Engineer: The target is a PAS domain-containing protein from Oceanibaculum: MTGLPTDGQVIDPEPSLLAPALQPLLAYWKSRGSDERLPARADIDPLDIPRLLPFLYLVDVERQSGGTAPYRFRYRLVGTGIVERNGGDPTGHYLDDFENRPFHETIVADYTRCAMEKLPVAASRRFMDSSGRHWPYQRLVLPLSENGLDVNMLLGGNAFGDKPEPRGRRGR

The starting nanobody is: QVQLQESGGGLVQAGGSLRLSCVASGRTISTDSVVWFRQAPGKERKFVAAILASGTEYAESVKGRFTISRDNAKNTVHLQMNSLKPEDTAVYYCHSVDAYTAEDYWGKGTQVTVSS

Analyst: Every structure and every verdict on binding here comes from prediction, not measurement.

Engineer: The first round swaps E to N at position 57, numbering the nanobody sequentially. What does that glutamate do?

Analyst: From CDR2, it forms a salt bridge with target R41 and rests against target L77. The variant badly underperforms in silico and has no reliable pose. Asparagine is neutral, so the missing charge is the likely cause.

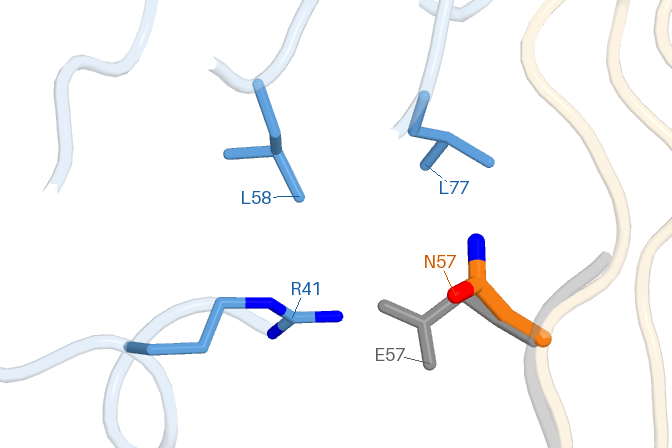
E to N at position 57, overlaid on the earlier pose near target R41 and L77, with the old side chain gray, the new one orange and target residues blue. These views use one predicted model apiece and draw its polar contacts as dashes; some don't hold up in repeat predictions, and the text doesn't count them.

Engineer: What about A to G at position 53 with G to S at position 55?

Analyst: In CDR2, A53 makes a backbone hydrogen bond with target V78 and packs against target V83, while G55 grazes target L77. The modelled interaction gets weaker. S55 gains packing on L77 and a hydrogen bond to target T91, but G53 loses both contacts, and binder L52 leaves target V78 and G79. Glycine may loosen the loop, though the swaps aren't separated.

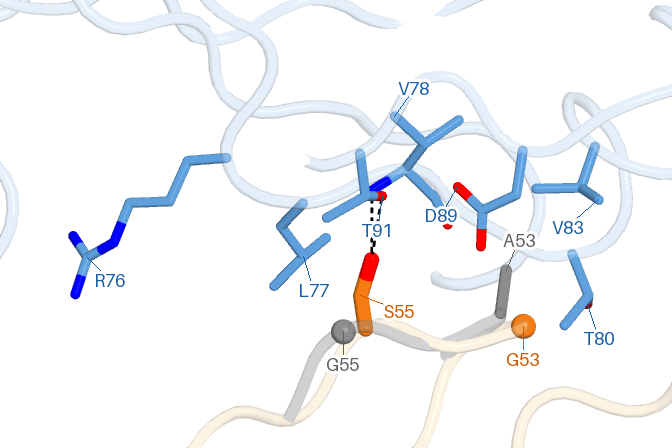
A to G at position 53 and G to S at position 55, beside target L77, V78, V83 and T91.

Engineer: And D to N at position 104?

Analyst: This CDR3 aspartate lies against target R51 and forms a salt bridge with it. The modelled interaction gets much weaker, with no dependable pose. Asparagine is nearly the same shape, which points to the charge as what matters.

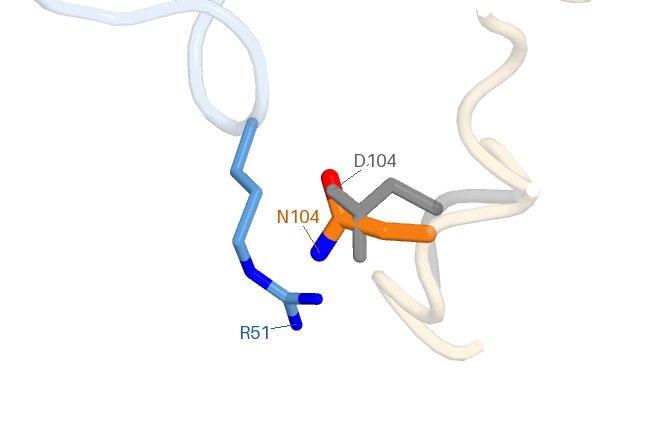
D to N at position 104, overlaid on the earlier pose near target R51.

Engineer: Next door, E to Y at position 103?

Analyst: E103 only brushes target R51. The swap underperforms by a wide margin in silico, and no convincing complex emerges. So faint a contact doesn't explain that, though negative charge near the arginine may help.

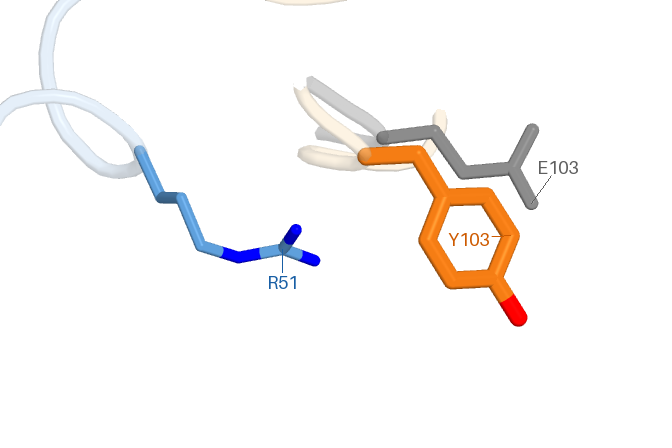
E to Y at position 103, overlaid on the earlier pose near target R51.

Engineer: Suppose G to S at position 55 comes with D to Y at position 104.

Analyst: G55 skims target L77, and D104 pairs with target R51. Together they underperform the working design in silico. S55 makes only glancing contacts. Y104 still packs on R51, but the salt bridge goes, as do binder A102's backbone hydrogen bond to R51 and binder S33's contact with target L53. Lost charge is again a plausible contributor.

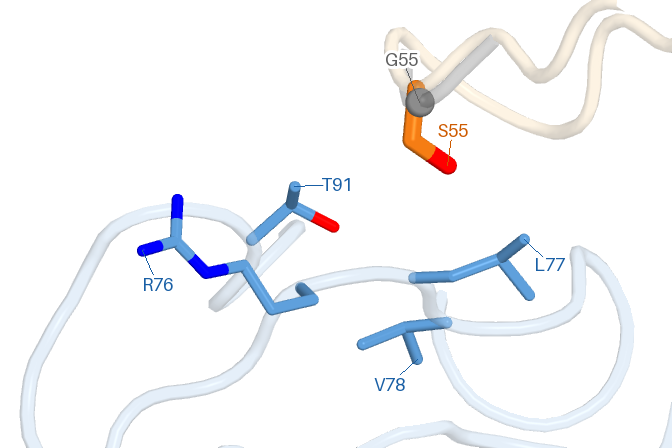
G to S at position 55, beside target R76, L77, V78 and T91.

Engineer: How does V to Q at position 97 fare?

Analyst: This CDR3 valine nestles against target R51 and P54. The modelled interaction weakens sharply, leaving no trustworthy pose. A longer, polar side chain probably suits that snug spot poorly.

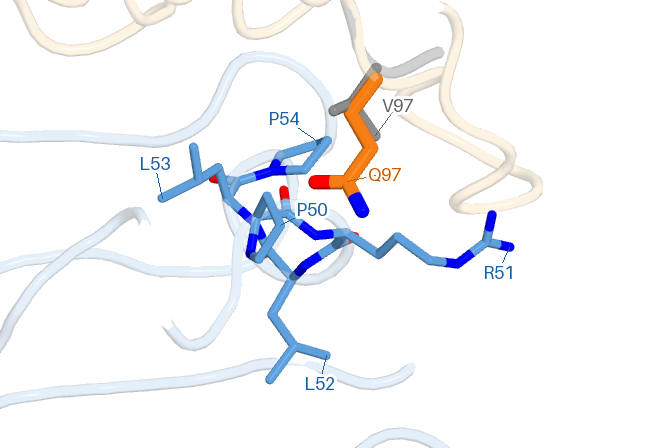
V to Q at position 97, overlaid on the earlier pose near target P50, R51 and P54.

Engineer: Take A to D at position 102 with D to Q at position 104.

Analyst: Both CDR3 residues hold target R51, A102 through its backbone and D104 through its charge, and A102 also touches target F55. The pair underperforms in silico. The nanobody docks differently: D102 forms salt bridges with target R41 and R76, while Q104 meets target L77 and the backbone of V78. These new contacts apparently don't repay losing the original arrangement.

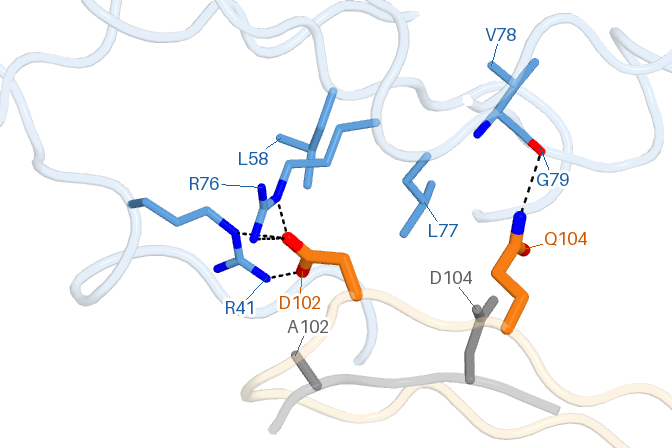
A to D at position 102 and D to Q at position 104, with the old binder overlaid on the new pose near target R41, R76, L77 and V78.

Engineer: What happens with Y to K at position 100?

Analyst: The CDR3 tyrosine hydrogen-bonds to target E84 and lies against both E84 and R85. With lysine, the modelled interaction gets weaker. K100 gains a salt bridge to E84 but stops packing on R85, and binder T31 and S33 lose contacts. The ring's coverage of both helix residues seems worth more than the charge pair.

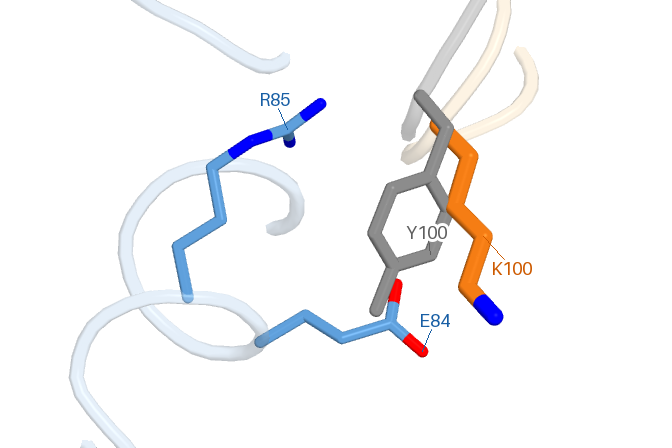
Y to K at position 100, beside target E84 and R85.

Engineer: And A to Y at position 102 with D to N at position 104?

Analyst: A102 touches target F55, and both residues engage target R51. This variant falls far behind in silico, without a credible pose. The asparagine did that alone, so the round says little about the tyrosine.

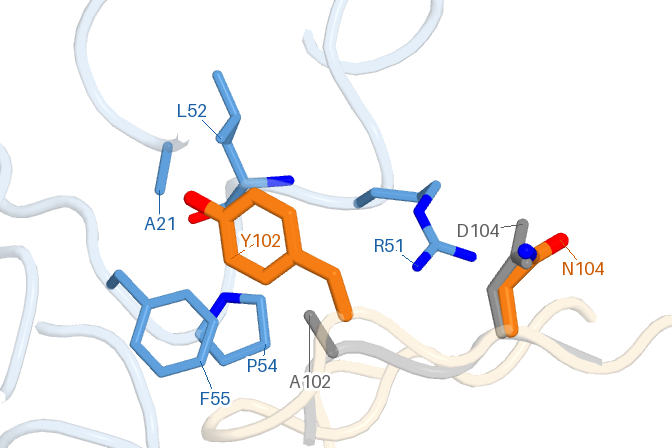
A to Y at position 102 and D to N at position 104, overlaid on the earlier pose near target R51 and F55.

Engineer: What about A to R at position 102 alone?

Analyst: The alanine supplies that backbone hydrogen bond to target R51 and packs on target F55. Arginine underperforms in silico. It keeps F55 but loses the hydrogen bond, and binder E57 slips off target L77. A long, positive side chain may sit uneasily beside R51.

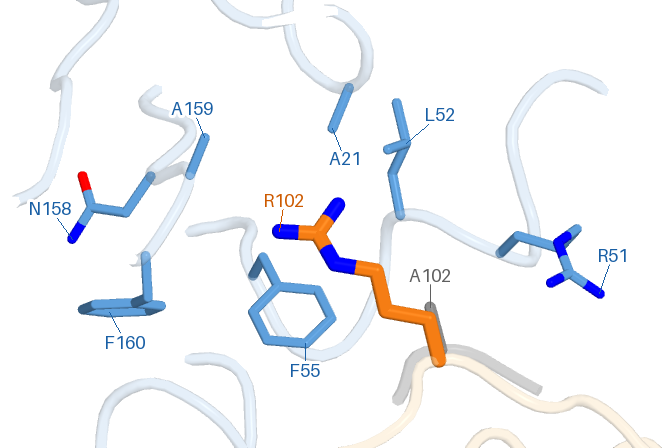
A to R at position 102, beside target R51, L52 and F55.

Engineer: Back in CDR2, E to Y at position 57?

Analyst: The glutamate pairs with target R41 and leans on target L77. The modelled interaction becomes far weaker, and the placement is uncertain. Like asparagine, tyrosine cannot form a salt bridge, probably their shared problem.

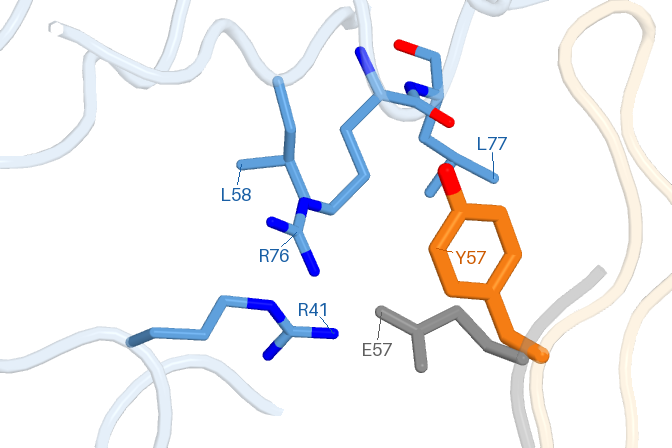
E to Y at position 57, overlaid on the earlier pose near target R41 and L77.

Engineer: Consider S to V at position 33 with T to M at position 56.

Analyst: S33, in CDR1, packs on target L53 and P54 and hydrogen-bonds to target T80 through both side chain and backbone. T56, in CDR2, grazes target L77. The pair outperforms in silico and becomes the working design. V33 gives up the hydrogen bonds and packs on all three residues, M56 has no lasting target contact, and binder L52 loses target G79. Valine plausibly suits this largely nonpolar patch, but neither swap is tested alone.

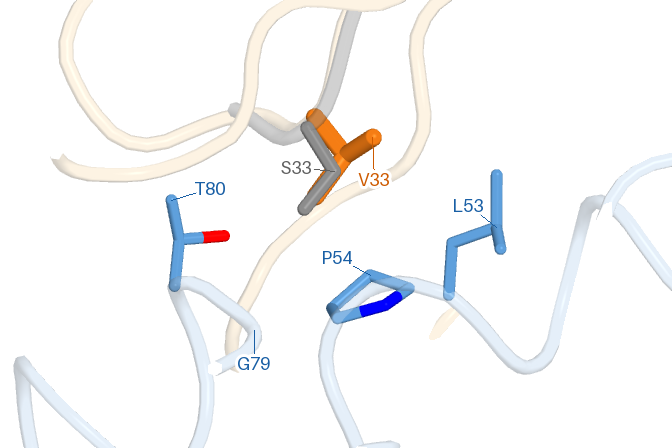
S to V at position 33, beside target L53, P54 and T80.

Engineer: On that design, Y to W at position 100?

Analyst: The tyrosine packs on target E84 and R85, hydrogen-bonding to E84 and, through its backbone, to R85. Tryptophan underperforms severely in silico and yields no reliable pose. Being aromatic seems insufficient; tyrosine's size or hydroxyl may matter.

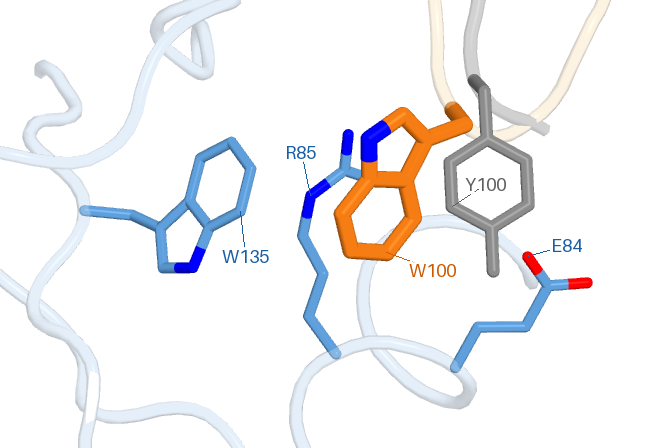
Y to W at position 100, beside target E84, R85 and W135.

Engineer: How about D to L at position 98 with Y to R at position 100?

Analyst: In CDR3, D98 lightly touches target P54 and F55, while Y100 covers target E84 and R85. The modelled interaction gets much weaker, with no settled pose. Losing the tyrosine fits the earlier rounds, but leucine's share is unknown.

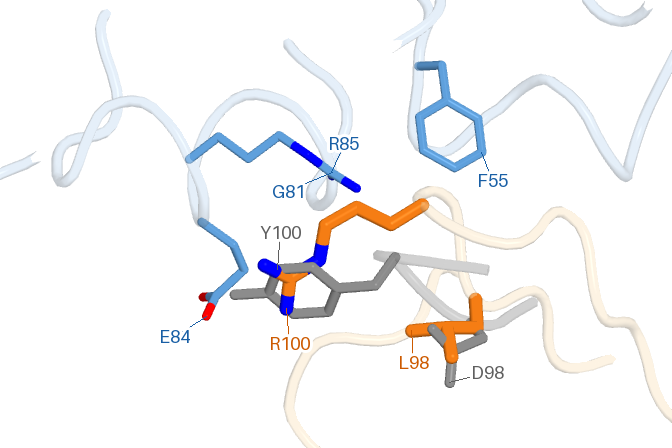
D to L at position 98 and Y to R at position 100, overlaid on the earlier pose near target F55, E84 and R85.

Engineer: And E to D at position 57?

Analyst: E57 still has its salt bridge to target R41 and its contact with target L77. The modelled interaction gets stronger, so the swap joins the working design. D57 keeps both contacts, supporting the need for an acid here. The contacts don't explain the gain, though a shorter side chain has less flexibility to lose on binding.

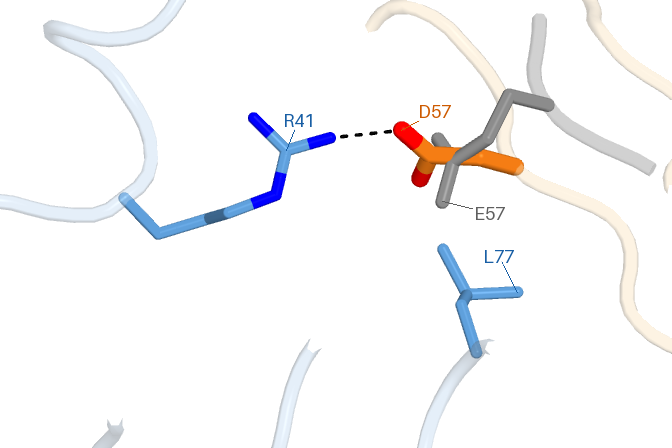
E to D at position 57, beside target R41 and L77.

Engineer: What does H to I at position 95 do?

Analyst: At the base of CDR3, histidine packs against target P50. Isoleucine outperforms it in silico and is kept. I95 merely brushes target L47, but elsewhere binder L52 gains target G79 and binder A53 regains its backbone bond with target V78. Meanwhile binder R45, L52 and A53 lose target L47, L77 and D89, respectively. The benefit may be indirect, through how the nanobody seats.

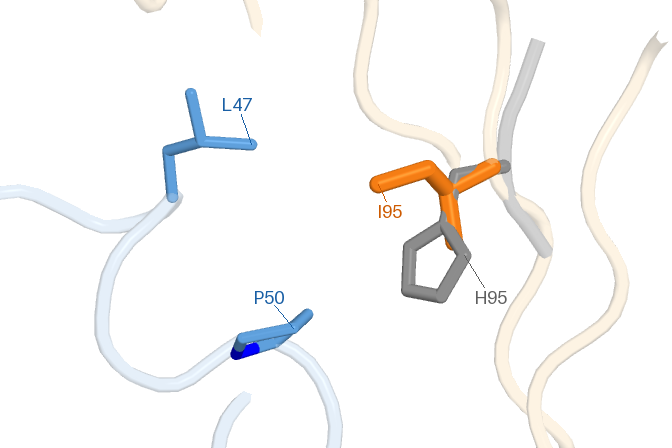
H to I at position 95, beside target L47 and P50.

Engineer: Which design is best overall?

Analyst: The one carrying V33, M56, D57 and I95. It far outperforms the start in silico, with a confidently predicted interface: QVQLQESGGGLVQAGGSLRLSCVASGRTISTDVVVWFRQAPGKERKFVAAILASGMDYAESVKGRFTISRDNAKNTVHLQMNSLKPEDTAVYYCISVDAYTAEDYWGKGTQVTVSS

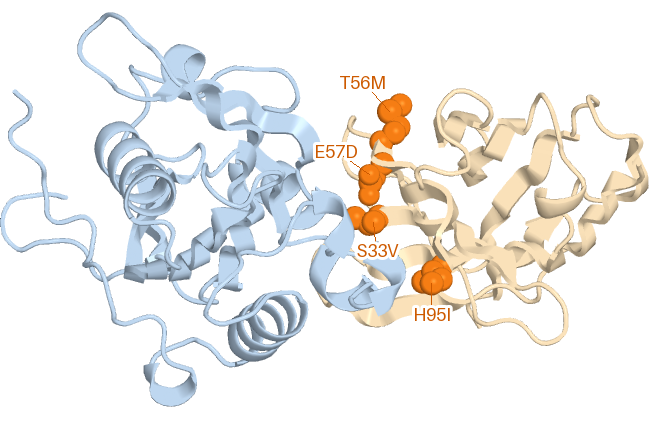
The final complex, with the target pale blue, the binder pale orange and the changed side chains as orange spheres.

Engineer: So what does this target want from a binder?

Analyst: The predictions favor acids facing its two arginines: binder D57 at R41 and D104 at R51. They favor compact nonpolar residues, V33 and V97, around target P54, small A102 by target R51 and F55, and tyrosine at position 100 across target E84 and R85. In the final model, binder A53 and S54 also hydrogen-bond to target V78 and D89, and framework F37 and F47 cover target L47. Isoleucine is preferred to histidine at position 95, despite little direct contact.

The predictions argue against neutralizing either acid, replacing Y100, or putting glutamine at position 97, arginine at 102 or tyrosine at 103. A new salt bridge is no guarantee of improvement when existing packing is lost.